Helical minibinder recognition of a bacterial OB-fold protein

The target, a bacterial OB-fold nucleic acid binding domain-containing protein or one domain of it: MSTKSLSVFTAITGAVLFTMTLPATAHHSIALQFDMTKTVSIEGTITGLEWRNPHAWLTVEAPNEAGEMELWQVEFGSANSLIRRGWRPDDLPVGTGIEVHGLPARDGSRTIDGEEVILSNGKTLLDGSAPGDR

The starting binder, a 65-residue miniprotein: QNPNPYSEEDEREVEAMEQQVGERYNAARDNATSPEEKKQAMDIYLARMDKVLAIDRELKARRAQ

The two are predicted to dock like this:
Amino acid sequence: MSTKSLSVFTAITGAVLFTMTLPATAHHSIALQFDMTKTVSIEGTITGLEWRNPHAWLTVEAPNEAGEMELWQVEFGSANSLIRRGWRPDDLPVGTGIEVHGLPARDGSRTIDGEEVILSNGKTLLDGSAPGDR
Amino acid sequence: QNPNPYSEEDEREVEAMEQQVGERYNAARDNATSPEEKKQAMDIYLARMDKVLAIDRELKARRAQ
């Protein structure tokens, strides 16, 4: 009756195997262009959507602390991968209020590797390459 | 036991179909000359992706059996 600790180890091992399916090449590519030790968040309005392979892009206009409007570019995975995650282009029309969380560009440009998008209707869209998913 | 001989080949075929659907969409969108043609390119892309993903789900469900 004293084997409960062995059962716990088995369950933990099973959960770790599920996370092994994340693509390793996505991690390498992200680390070269984006600072994986930091996070950036913006809140603004969608001004453009490029629904493409191998990457989809959002353009978001957001105010800085001085109230000046800044244009941000947000990179996601491929259009195909986003469809698999439940994204649809019609979720992201121009003019939609949006909050974006992701990784800042290493070169200091206003470019984000998008990890999470929260739409003004409360819908959350995830790109599964986010560091928090690791 | 008899492993499904098509499991790896099926996955490669699904990936190839998905890639081809995406490439055809990029080309159709880039060649579109009107908002109506761009919408048609998107609608076709989404319908094709739905079919590819349905095939993928069926294949994955068979492997889980």

The site on the target combines a helical stretch bearing Ala79, Asn80, Ile83 and Arg84 with nearby Arg88 and Pro89 and a loop bearing Trp51, Arg52 and Asn53. The binder lays two helices across it, offering acidic side chains to the arginines and hydrophobic ones to the nonpolar surface. All structures and outcomes here are computed predictions rather than measurements, and real binding may differ. Each variant is made from the best design so far, called the working design, and compared with it.

D30Y/L53D replaces the binder's Asp30, which forms a salt bridge from the first helix to target Arg52, and Leu53, which rests against target Arg84 from the second. The variant is far less likely to bind, by the model, and has no reliable placement. An acid beside Arg84 looks attractive, but it may not repay the loss of both leucine packing and an existing ion pair.

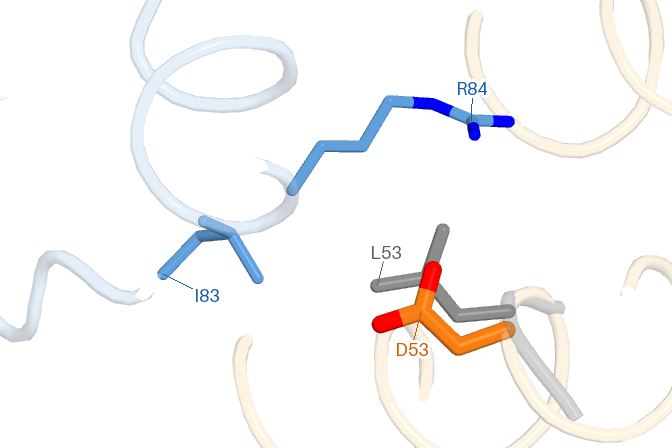
L53D is overlaid on the earlier pose near target Ile83 and Arg84, with the old side chain gray, the new one orange and target residues blue. Dashes in these pictures mark polar contacts in a single prediction; the description keeps to bonds found in a majority of the models.

G22Q/L46W/D50Q/L53F alters Gly22, which grazes target Asn53 and Asn80, the leucines lying against target Ile83 and Arg84, and Asp50, the partner of target Arg88. It comes out far behind in the prediction. No dependable complex emerges, perhaps because the larger side chains crowd the interface while glutamine removes a useful charge.

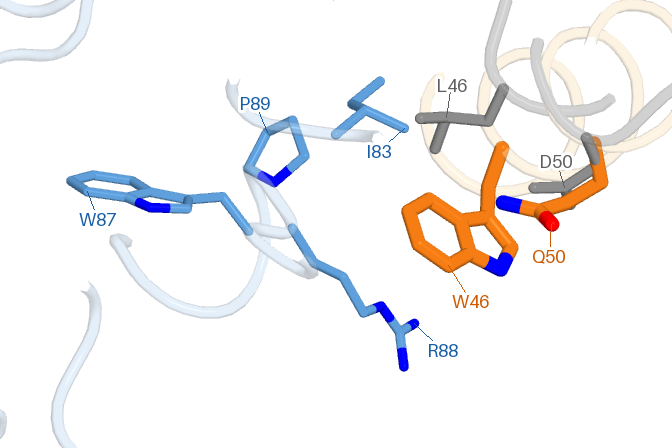
L46W and D50Q appear with target Ile83, Trp87, Arg88 and Pro89.

N26L/Y45E/D50R/L53M changes Asp50 and Leu53 again, along with Asn26, which hydrogen-bonds to the backbone of target Asn53. It also removes Tyr45, which touches target Ile83 and hydrogen-bonds to the target's Ala79 backbone and Asn80 backbone and side chain. This variant underperforms in silico. Its contacts are uncertain, but losing the tyrosine and facing target Arg88 with another arginine are both plausible costs.

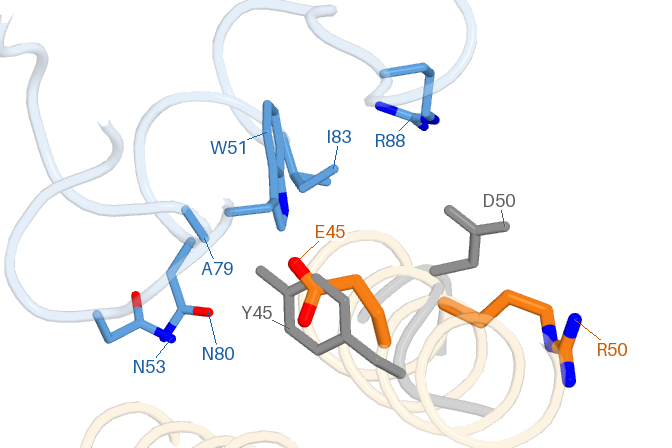
Y45E and D50R are superimposed near target Ala79, Asn80, Ile83 and Arg88.

In M42R/Y45F/D50N, substitutions at Tyr45 and Asp50 accompany one at Met42, which nestles against target Trp51 and Pro89. The result is expected to be a weaker binder, with no trustworthy pose. Phenylalanine lacks the hydrogen-bonding hydroxyl, asparagine lacks the charge, and arginine brings charge to a nonpolar patch; any of these could contribute.

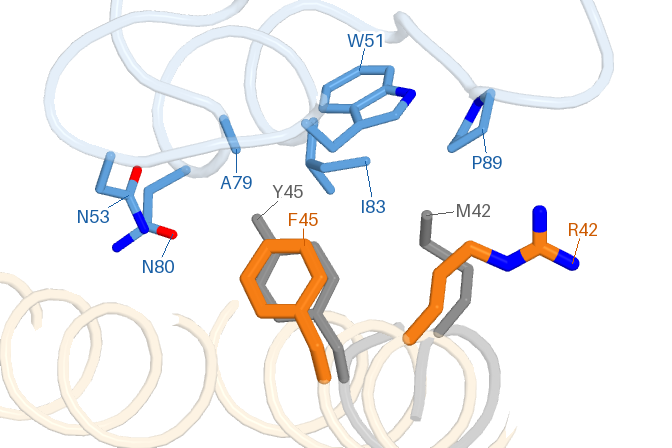
Y45F and M42R are shown with target Trp51, Asn80, Ile83 and Pro89.

E18K/L53T changes two binder residues that lean on target Arg84. Glu18 also pairs with that arginine's charge, and meets target Asn80 through packing and a backbone hydrogen bond. The combination is predicted to be damaging. The geometry is unresolved, although lysine would probably repel the arginine that glutamate attracts.

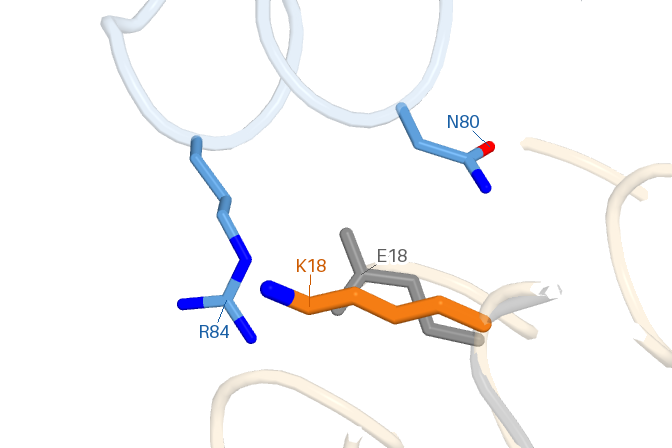
E18K is overlaid beside target Asn80 and Arg84.

Q19E/Y45K exchanges Gln19, which only brushes target Asn80, and Tyr45, which hydrogen-bonds to it. The model rates this variant less likely to bind and cannot place it securely. Since Gln19 makes so little contact, the missing tyrosine is the likelier cause, though the effects are not separated.

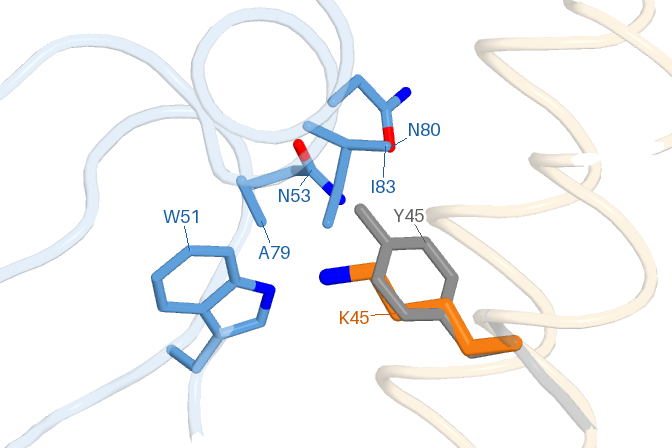
Y45K is superimposed among target Ala79, Asn80 and Ile83.

Y45R/L46P/L53M replaces second-helix residues that cover target Asn80, Ile83 and Arg84. It falls behind the working design in the prediction, and its binding mode is unclear. Besides the loss of the tyrosine ring, proline may disturb the helix because it cannot donate a backbone hydrogen bond.

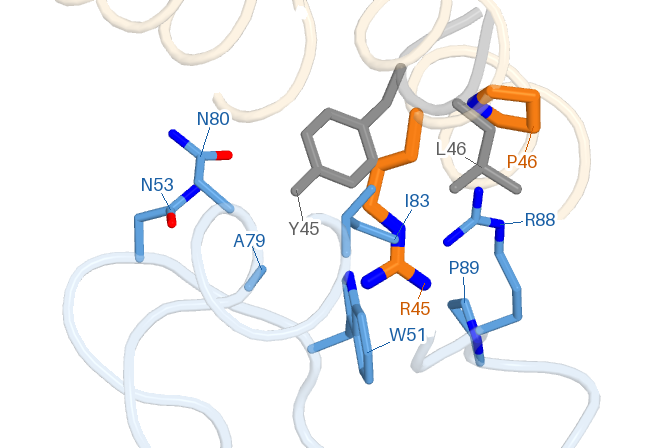
Y45R and L46P are overlaid near target Asn80, Ile83, Arg88 and Pro89.

G22Y/N26E/M42F/L53E involves both helices: Gly22 and Asn26 near target Asn53, Met42 against target Trp51 and Pro89, and Leu53 against target Arg84. A much weaker binder is expected. Without a reliable structure the cause is conjectural, but the new rings may not fit, and glutamate is a poor replacement for leucine's nonpolar surface.

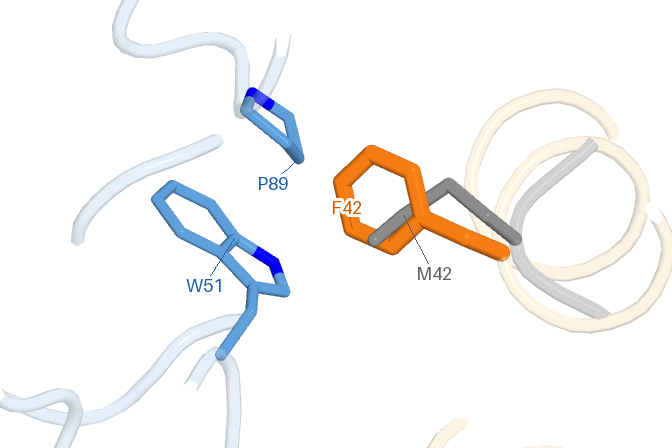
M42F is superimposed beside target Trp51 and Pro89.

E18R/L53Y/D56N alters the binder's cluster around target Arg84, where Glu18 and Asp56 form salt bridges and Leu53 supplies packing. The variant underperforms in silico and finds no convincing pose. Removing both acids and adding a positive charge probably makes this region inhospitable to the target's arginine.

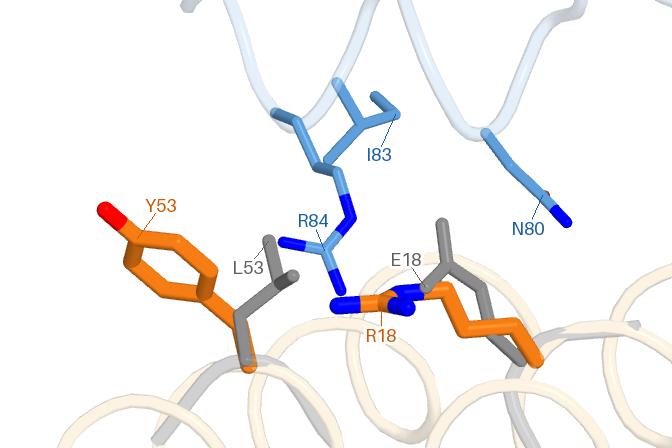
E18R and L53Y are overlaid near target Asn80, Ile83 and Arg84.

Q19R/L46V/L53D changes Gln19, at the fringe of target Asn80, and the leucines touching target Ile83 and Arg84. Binding is less likely, by the model, and the new contacts cannot be assigned. Valine and aspartate both favor helices less than leucine and offer less nonpolar surface, which may explain the decline.

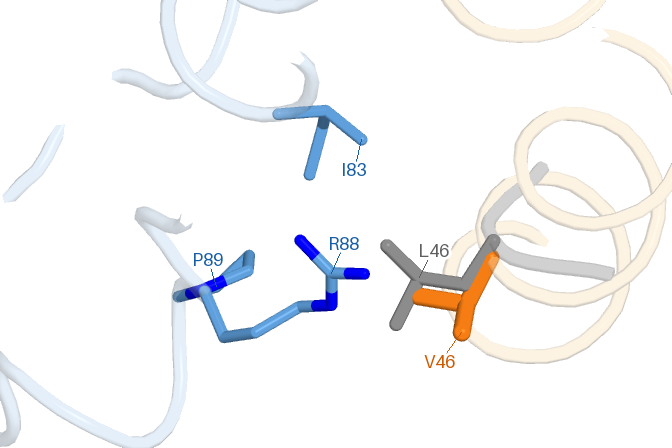
L46V is superimposed near target Ile83, Arg88 and Pro89.

N26F/D30S replaces binder residues that hold the target's loop, Asn26 at the backbone of Asn53 and Asp30 at Arg52. The pair is predicted to be damaging, leaving the placement in doubt. Phenylalanine cannot reproduce the side-chain hydrogen bond, nor serine the salt bridge, so the grip on the loop presumably suffers.

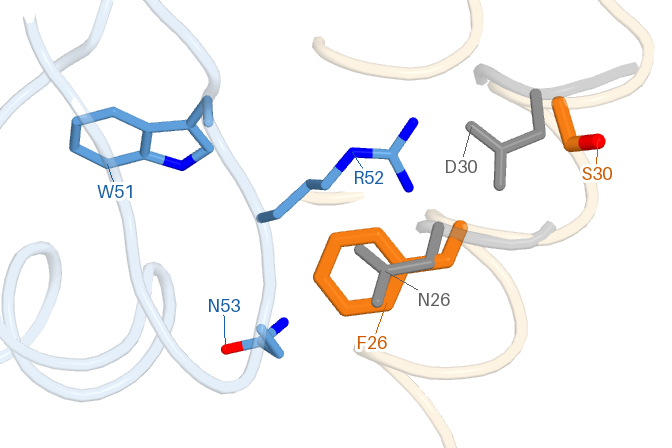
N26F and D30S are overlaid along target Trp51, Arg52 and Asn53.

E18R/N26K/D56E substitutes both acids paired with target Arg84, as well as the asparagine bonded to target Asn53. It comes out behind in the prediction, without a well-defined complex, so the starting sequence remains the working design. D56E preserves its charge, which puts more suspicion on the new positive side chains facing an arginine-rich site.

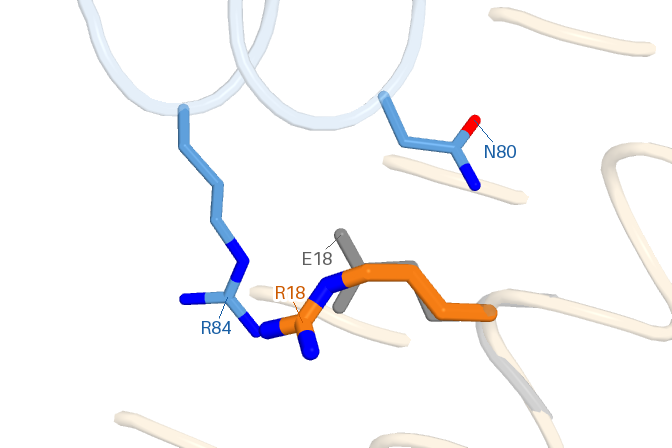
E18R is superimposed next to target Asn80 and Arg84.

Y25W/D56E combines the same lengthening of Asp56 with a change at Tyr25, which lies against target Trp51 and hydrogen-bonds to its backbone. This variant outperforms the start in silico and becomes the working design. Trp25 keeps the backbone hydrogen bond, Glu56 keeps the bridge to target Arg84, and Leu46 now reaches target Pro89. Meanwhile, binder Arg29 and Asp30 lose their bridges to target Glu50 and Arg52, and Tyr45 its bond to target Ala79. Similar chemistry in larger side chains may seat the helices better, although the contacts alone do not explain the gain.

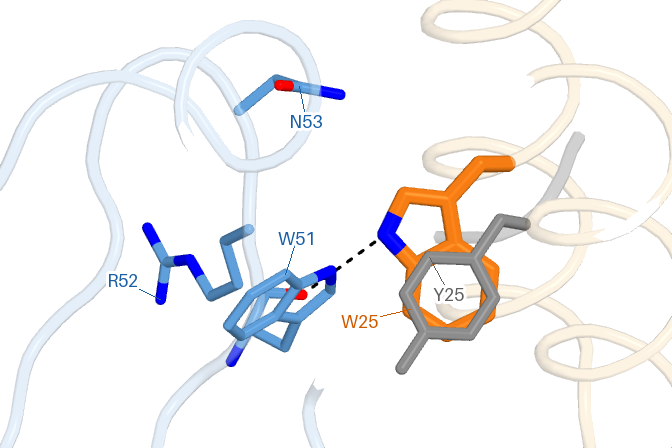
Y25W is shown with target Trp51, Arg52 and Asn53.

N4G/E23D/K51E affects Asn4 in a binder loop, Glu23 in the first helix and Lys51 in the second, none of which consistently touches the target. The set is predicted to be advantageous and is carried forward. The new residues make no lasting contacts either, so the reason is uncertain; a more negative binder may simply suit this positive site.

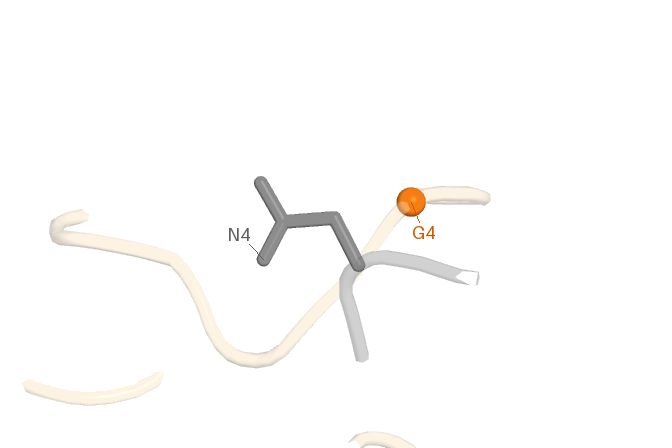
N4G is shown with the old binder laid onto the new pose and no target residue close enough to draw.

E11R/E15D/R29S/T33S changes Arg29, which now presses against the similarly charged target Arg52, plus first-helix Glu11 and Glu15 and loop residue Thr33, which have no regular target partners. The variant is expected to be a stronger binder and becomes the working design. Asp15 and the unchanged Glu18 both gain salt bridges to target Arg134, while Arg11, Ser29 and Ser33 make no persistent contact. New ion pairs and relief of repulsion probably help, but their shares cannot be separated.

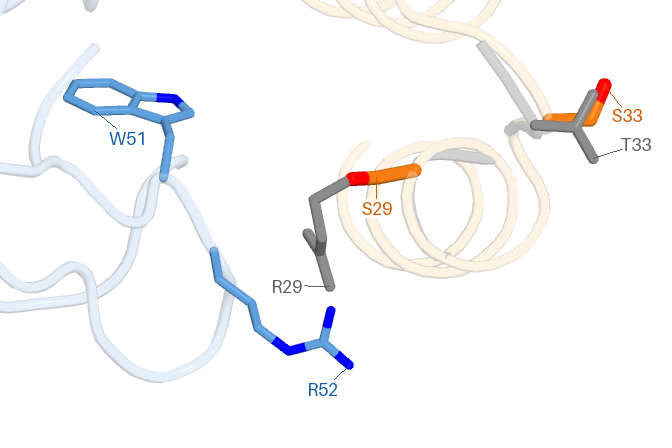
R29S and T33S appear with target Trp51 and Arg52.

D15E/D30E/L53Y/K60L lengthens Asp15, paired with target Arg134, and Asp30, once again paired with target Arg52. It also replaces Leu53 and Lys60, which rest on target Arg84 and Arg134 respectively. The prediction puts this variant far behind. Glu30 retains its bridge, and Tyr53 contacts target Ile83 and Arg84 and hydrogen-bonds to the Asn80 backbone. However, Glu15 and Leu60 lose hold of Arg134, and binder Glu18 no longer packs against Arg84. The tyrosine's added contacts may come at its neighbor's expense, and the lost ion pair may compound the cost.

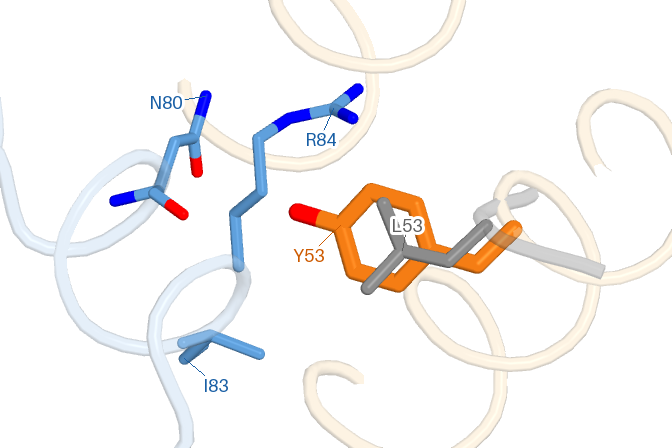
L53Y is shown among target Asn80, Ile83 and Arg84.

P5L/I44T/K60I removes Lys60 from its place against target Arg134 and changes loop residue Pro5 and second-helix Ile44, neither in steady contact with the target. The substitutions are predicted to be tolerated, with about the same outcome, and are not kept. None of the new residues holds a target contact. The lysine's packing therefore seems dispensable, and its loss is unlikely to explain the preceding variant's decline.

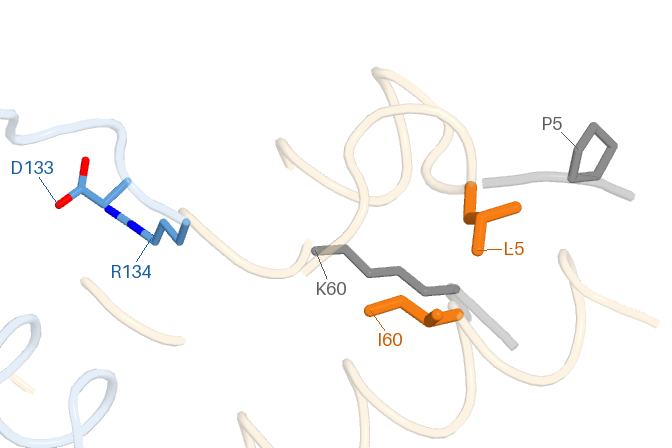
K60I and P5L appear with target Asp133 and Arg134.

The best design overall carries N4G/E11R/E15D/E23D/Y25W/R29S/T33S/K51E/D56E. It has a confidently predicted interface and is far more likely to bind than the start, by the model. Its sequence is: QNPGPYSEEDRREVDAMEQQVGDRWNAASDNASSPEEKKQAMDIYLARMDEVLAIERELKARRAQ

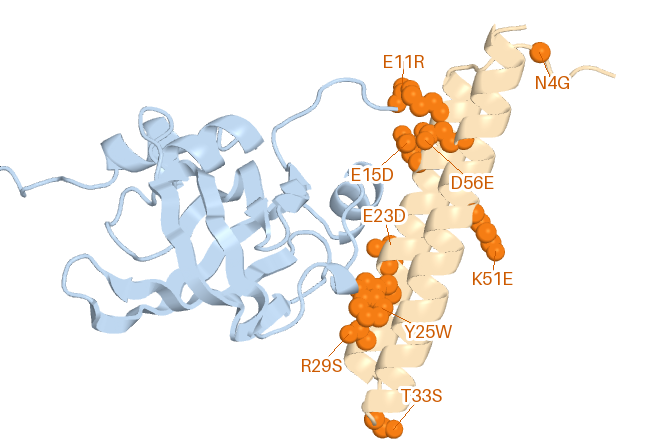
The final complex shows the target in pale blue and the binder in pale orange, with side chains that differ from the start as orange spheres.

The predictions favor a binder with a nonpolar center bordered by acids. In the center, Met42, Leu46, Met49 and Leu53 cover the target's Trp51, Pro89, Ile83 and Arg84. Aromatic side chains that can also hydrogen-bond suit two positions, with Tyr45 engaging target Asn80 and Trp25 engaging target Trp51, while the backbone of small Gly22 and the polar Asn26 hold target Asn53. Around the border, Asp15 and Glu18 meet target Arg134, Glu18 and Glu56 meet Arg84, Asp30 meets Arg52, and Asp50 meets Arg88. A small neutral residue appears to suit binder position 29, and position 60 seems permissive.

Because every variant combines substitutions, the preferences of individual positions remain inferences. With that limit, the predictions argue against placing positive side chains opposite the target's arginines, replacing Tyr45 or Asn26, removing the charge of Asp50, or trading the central leucines for polar, bulky or helix-breaking residues.